# Interface variants of a minibinder against tRNA (guanine-N(7)-)-methyltransferase

The target was a Bacteroidota tRNA (guanine-N(7)-)-methyltransferase, an enzyme that methylates guanine in tRNA. The site spanned several helices and loops and part of a strand, with lysines and arginines interspersed among hydrophobic residues. All structures and binding effects described here were computed, not measured.

Target sequence: MAKRKKKQFAENKLFDHVIEPSFSEILNKKHELIGKWHQEVFKNDNPIVLELGCGKGEYSVGLGRKYPEKNFLGVDIKGNRIWRGAKTVHEEGLNNVAFLRSKVDFIDRFFAPDEVSEIWLTFSDPQPKKPRKRLTSDKYLDFYKGFLKKDGLIHLKTDNRLLFNYTLEQIQKHKFTLHFRSFDIYHEWDSIPSEMQKQLEIKTYYEQLFMGKGFRINYLCFSM

Starting minibinder, 63 residues: MKIKFEDEKERLMFLEFIFDYSEDSEDYEDFYLDLENIGVVSNFDSEEEIKEYYKEFKELQGR

Modelled complex:
Amino acid sequence: MAKRKKKQFAENKLFDHVIEPSFSEILNKKHELIGKWHQEVFKNDNPIVLELGCGKGEYSVGLGRKYPEKNFLGVDIKGNRIWRGAKTVHEEGLNNVAFLRSKVDFIDRFFAPDEVSEIWLTFSDPQPKKPRKRLTSDKYLDFYKGFLKKDGLIHLKTDNRLLFNYTLEQIQKHKFTLHFRSFDIYHEWDSIPSEMQKQLEIKTYYEQLFMGKGFRINYLCFSM
Amino acid sequence: MKIKFEDEKERLMFLEFIFDYSEDSEDYEDFYLDLENIGVVSNFDSEEEIKEYYKEFKELQGR
């Protein structure tokens, strides 16, 4: 474990598409990249799409392949998970995918108003006993309001029905616009618009494992 | 500890940060490597202090 981690961490430091802030860079202050992601990281004006809790980066990489006209930023706390996606980006020469190693609790330190166009919440921790820690809780929704474009889309893809139902309640409570919902995207596949199918067909390692066990995959798309 | 925390809340934020980052650590060497990766090792007065935090980390994981 430690030998593999050491190599992966060292390689991450060599990747220009991996951003790893220290604790002191974000404690009680905004990061230097705020308002500068287009100019300094992506080098274009294309929309930035954020994935919170990207894990190995399969979704950010998959979307990056499909949408060269968009920029994708995968956020995860674990450098060894990020390494998998970052290595793929390097090997394939993708120019529109980057990674941020950070805890999502600090996400408001990185983006200026309207800097982010869309948010993907992919298989996030449902937090069965701690609703305030869910990525669609009021705390995190307030973060998103600070940097997500007006009418920007938030996507939730999850195997967890508790989180799905909670997020529906949040949409109703705040009078957000619900654009799409499915309790089982693969059972309802033929009724899903083709553009949405293109985005949803990307599968993570863990998604494939859970589907083998009979779990249903839920999806929501809404705007605040 | 070389970080001067303004209050207990700030200290707990730091602890939560390092423990969440290190959550999959299997032993002390693994824990130390995680702390080195996020650049906080130099903030401790000694490796003995880091080992004290490792003990607390293990207790919180329900040893």

Each variant was made from the best design so far, called the baseline, and compared with it. Swaps always refer to the binder.

## Helix 1 and its aromatic residues

The first variant combined E6K, in a loop, with F17Y, in helix 1. The starting design could not be placed reliably on the target, so neither old residue had assignable contacts. Predicted affinity increased, and both swaps entered the baseline. Y17 lay against target F23, K103 and F106 and hydrogen-bonded to target R101, while binder K6 made no lasting contact. The added hydroxyl may have helped seat the helix, although neither swap was tested alone.

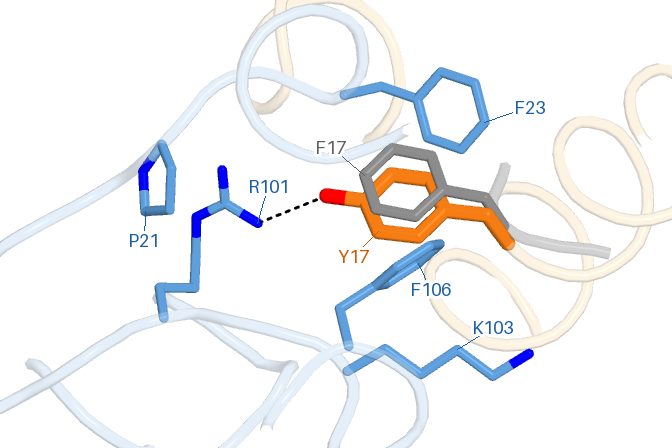
F17Y with target F23, R101, K103 and F106, showing the old side chain in gray, the new one in orange and target residues in blue. In every panel, a dashed line is a polar contact in that particular model; some don't hold up in repeat predictions, and the text doesn't count them.

Y17N and Y21N replaced that tyrosine and another, which touched target I77 and R101 and had a backbone hydrogen bond with target K78. The pair gave a predicted loss. No dependable binding mode remained, possibly because asparagine is too short and polar to cover the surfaces the rings had covered.

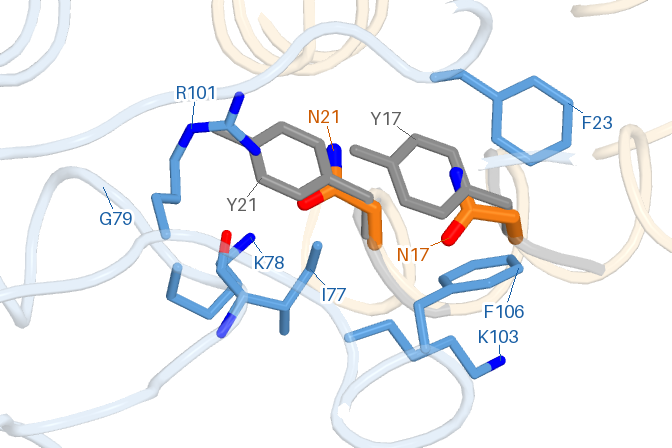
Y17N and Y21N with target F23, I77, K78, R101, K103 and F106.

## Polar and charged contacts along both helices

N37K was paired with N43D. In helix 2, N37 had touched target F9 and made a backbone hydrogen bond with target K13; binder loop residue N43 had no consistent partner. Predicted affinity decreased sharply, and the binder's placement became uncertain. A lysine near target K13 and R101 would plausibly be repelled, though N43D may have contributed.

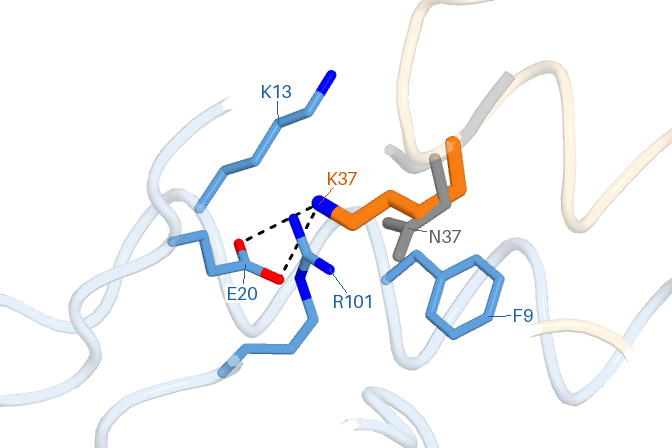
N37K with target F9, K13, E20 and R101.

E16L replaced a helix 1 glutamate that formed salt bridges with target K103 and K133 while lying near the like-charged target D105. Predicted affinity decreased. The complex was no longer well defined, suggesting that attraction to the lysines had outweighed any repulsion from the aspartate.

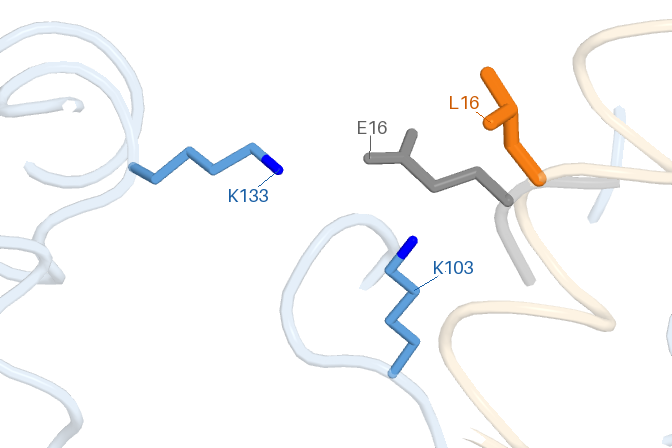
E16L beside target K103 and K133.

Y17Q exchanged the ring that contacted target F23, R101, K103 and F106 for a flexible amide. A predicted loss followed, with no reliable docked position. Glutamine can still form hydrogen bonds, so the missing aromatic surface was the likelier cause.

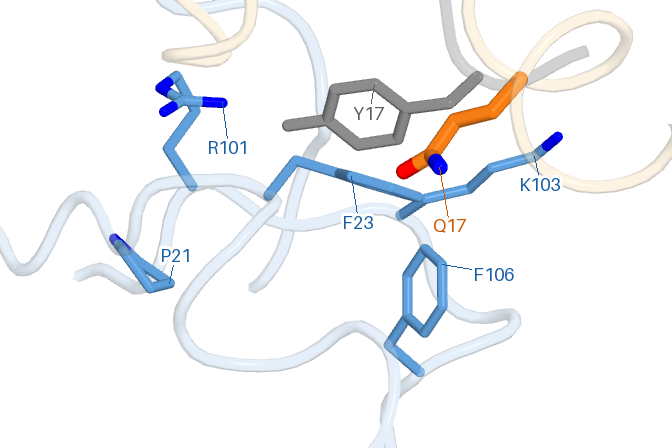
Y17Q among target F23, R101, K103 and F106.

F14R and D34P changed a helix 1 residue resting on target F23 and a helix 2 residue salt-bridged to target K5. The predicted loss was large, and no new contacts could be assigned. Arginine put charge into a hydrophobic contact, while proline removed an acid and could distort the helix; either might have been responsible.

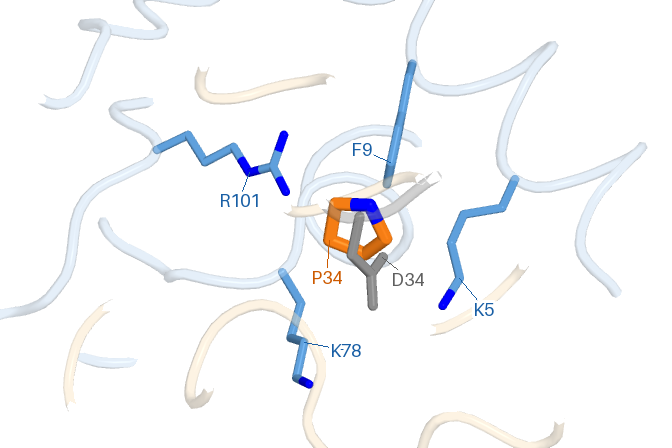
D34P with target K5, F9, K78 and R101.

D20Y and D30Q neutralized an aspartate in each helix, salt-bridged to target K103 and K5, respectively. Predicted affinity decreased steeply. The binder had no clear position, consistent with a need for negative charge opposite these lysines, although the effects of the swaps were not separated.

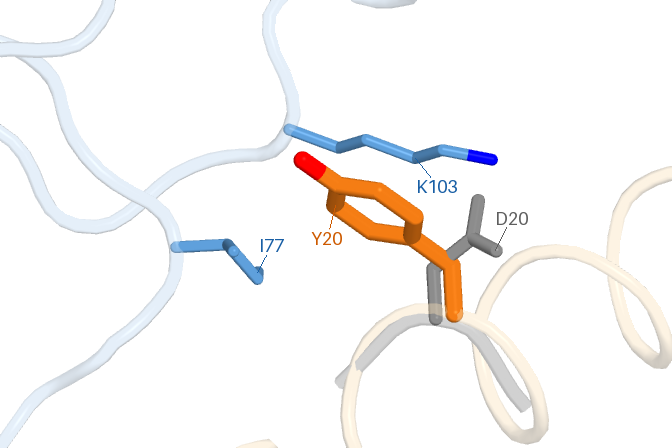
D20Y beside target I77 and K103.

E10L altered a helix 1 glutamate that lay against target L27 and hydrogen-bonded to target N28. The result was a predicted loss, with the binding mode unresolved. Leucine could in principle pack against another leucine, but that apparently did not make up for the carboxylate.

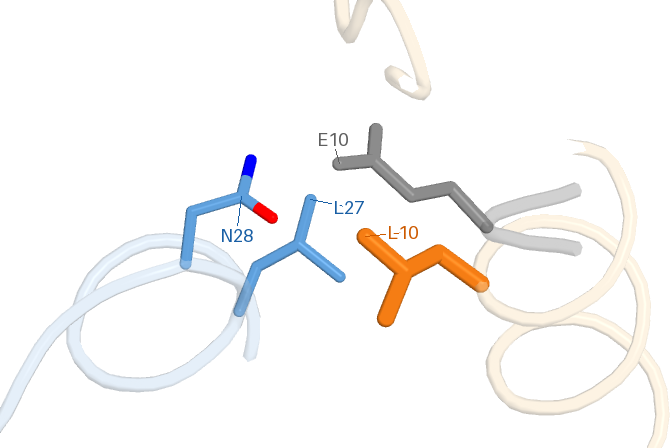
E10L beside target L27 and N28.

D30Y and N37Y placed tyrosines in helix 2, where the old residues met target K5, and target F9 and K13, respectively. This brought a large predicted loss and left no trustworthy placement. The missing salt bridge, crowding by the rings, or both could account for it.

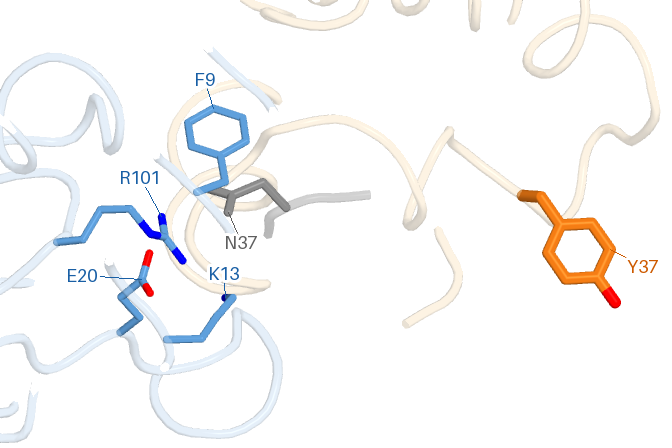
N37Y, laid onto the earlier design's pose, with target F9, K13, E20 and R101.

E10R reversed the charge next to target L27 and N28, and the accompanying D34A removed an acid paired with target K5. Predicted affinity decreased greatly. The new contacts could not be determined, but both swaps made the binder less negative, which probably suited this basic site poorly.

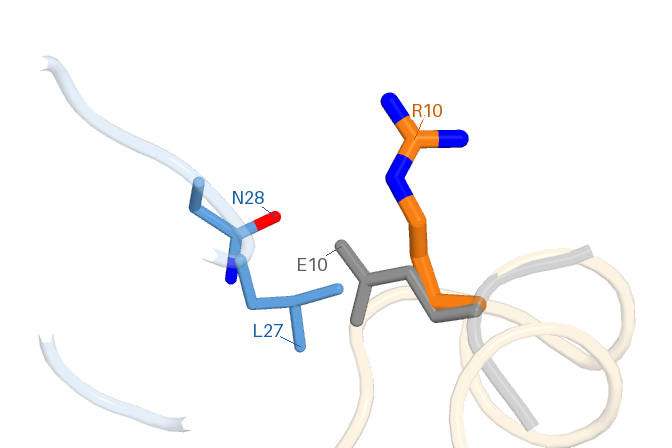
E10R beside target L27 and N28.

## The surface around target I77 and R101, and the L27 edge

Y21V was combined with N37E. Binder Y21 had contacted target I77, K78 and R101, and binder N37 had contacted target F9 and K13. The predicted gain was large, and both swaps were carried forward.

V21 kept the packing with target I77 and the backbone hydrogen bond with target K78. E37 still touched target F9 and engaged target R101 through packing, a salt bridge and a backbone hydrogen bond, despite lying near target E20. Binder I3, I38 and V40 gained contacts with target F23. Meanwhile, binder E16 lost its salt bridge to target K103, Y17 its hydrogen bond to target R101, and L33 its packing with target K5. The smaller valine may have left room for the new glutamate to pair with the arginine, but this variant could not apportion the credit.

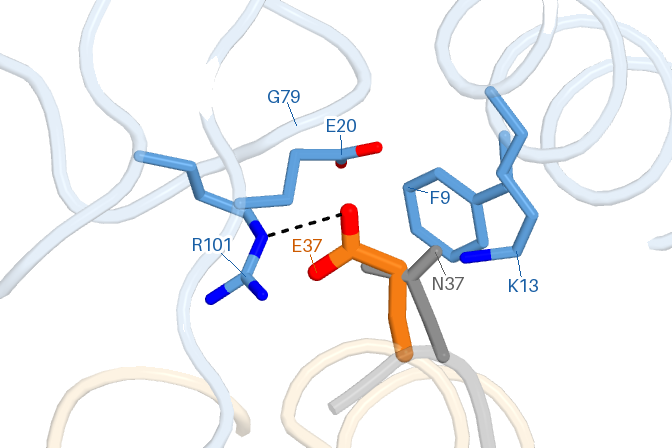
N37E with target F9, K13, E20 and R101.

M13L and I38F came next. In helix 1, M13 touched target F106; in helix 2, I38 touched target R101 and shared a backbone-to-backbone hydrogen bond with target F23. Predicted affinity decreased markedly. L13 retained its partner, F38 lay against target I77 and R101 without the backbone bond, and binder D30 gained packing with target K5. The ring may have cost a polar interaction without supplying another, although M13L could also have mattered.

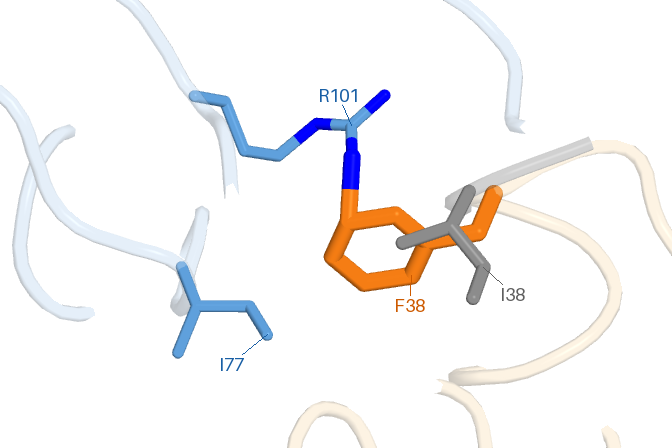
I38F beside target I77 and R101.

E10Q removed the charge but kept the shape of a residue that, in this baseline, touched only target L27. It produced a large predicted loss. Q10 kept that contact and added a hydrogen bond to target N28. Elsewhere, binder D24 traded its salt bridge with target K78 for one with target R81, binder I3 left target F23, and E37 lost its backbone hydrogen bond with target R101. The local contacts did not explain the result, though reduced long-range attraction to the basic site would fit the other swaps at position 10.

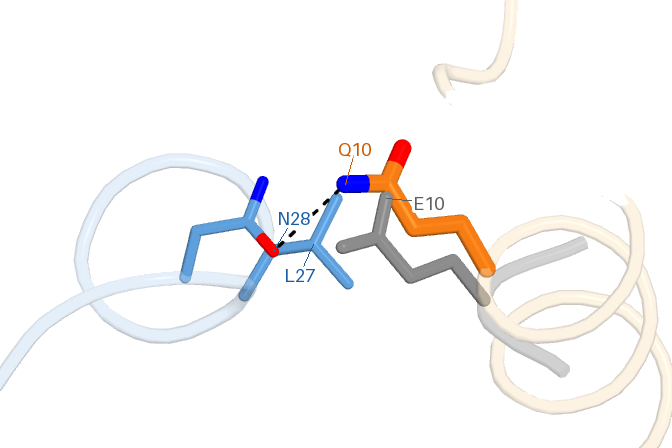
E10Q beside target L27 and N28.

I38Y, made alone, replaced the isoleucine that touched target R101 and bonded to the backbone of target F23. Predicted affinity increased, and this variant became the baseline. Y38 gave up that bond and packed against target I77 and R101, as phenylalanine had, but also hydrogen-bonded to the backbone of target I77 and G79. Its hydroxyl probably anchored the ring against the target's main chain. Among other shifts, binder E16 regained its salt bridge to target K103, I3 reached target S24 and M13 reached target L27, while Y17 lost packing with target I77 and K103.

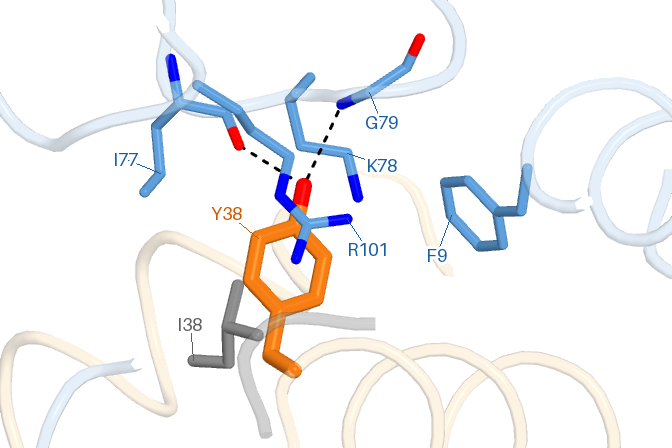
I38Y with target F9, I77, K78, G79 and R101.

E10N and Y38F shortened and neutralized the glutamate then contacting target L27 and N28, and removed the hydroxyl bonded to target I77 and G79. A large predicted loss resulted. N10 preserved the glutamate's contacts, whereas F38 kept the ring packing but lost the hydrogen bonds. This was consistent with a role for the hydroxyl, but did not isolate it, since neutralizing position 10 had already been costly on its own.

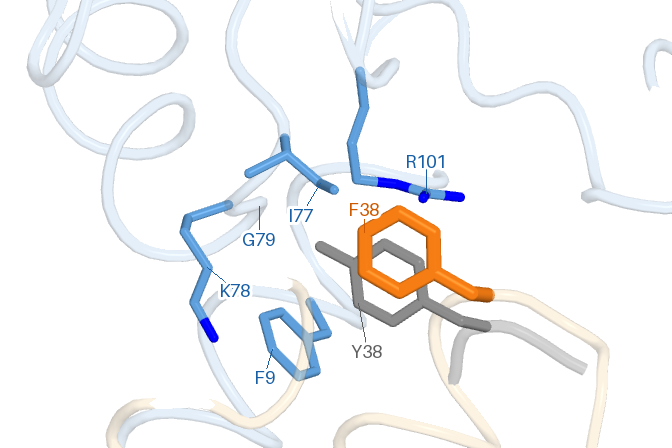
Y38F with target F9, I77, K78, G79 and R101.

V21M lengthened the helix 1 residue that rested on target I77 and made a backbone hydrogen bond with target K78. Predicted affinity decreased substantially. M21 kept neither interaction and only grazed target K78, while binder E16 and E23 lost their salt bridges with target K103 and R81, respectively. Tyrosine had made the local contacts earlier, so size alone was an unlikely explanation; flexible methionine may have fitted this baseline less well than compact, branched valine.

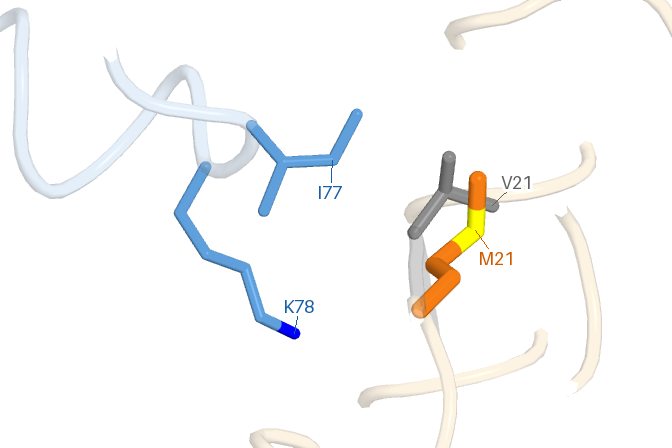
V21M beside target I77 and K78.

E37Q neutralized the glutamate that packed against target F9 and R101, formed salt bridges with target K13 and R101, and lay near target E20. The swap gave a predicted loss. Q37 retained only the contact with target F9. Because the side chains are nearly the same size, the negative charge was probably what mattered.

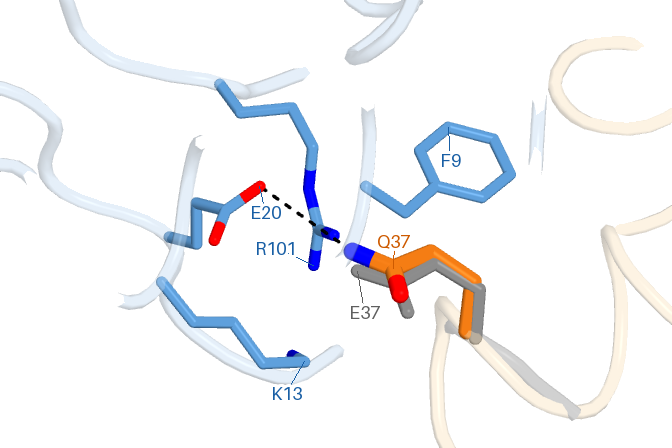
E37Q with target F9, K13, E20 and R101.

## The interface as a whole

The best design carried E6K, F17Y, Y21V, N37E and I38Y. It showed a large predicted gain over the start, and its interface was modelled with confidence.

Final sequence: MKIKFKDEKERLMFLEYIFDVSEDSEDYEDFYLDLEEYGVVSNFDSEEEIKEYYKEFKELQGR

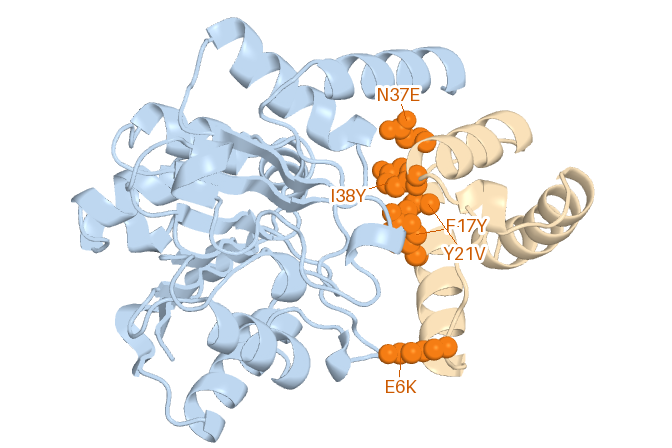
The whole final complex, with the target in pale blue, the binder in pale orange and side chains that differ from the start as orange spheres.

The predictions favored an acidic binder face around a hydrophobic center. In helix 1, E16 and D20 paired with target K103, and E16 also with target K133. Binder E23, D24, D30 and D34 met the basic group of target K5, K78 and R81, while binder E37 bridged target K13 and R101. Single swaps supported glutamate at positions 10, 16 and 37, even though E10 formed no salt bridge. Support for the aspartates at 20, 30 and 34 came only from paired swaps.

At the center, the predictions favored tyrosine at 17, against target F23 and F106; compact valine at 21, against target I77, in combination with E37; and tyrosine at 38, which could both pack and hydrogen-bond to the target backbone. Binder I3, M13 and F14 covered the patch of target F23, L27 and F106, and binder L33 lay along the target's N-terminal helix, although none was tested alone. The changes to avoid, by these predictions, were neutralizing or reversing the interface acids, replacing the ring at 17 with an amide, and placing methionine at 21. Paired swaps also cautioned, less directly, against arginine at 14, proline at 34, lysine or tyrosine at 37, and phenylalanine at 38.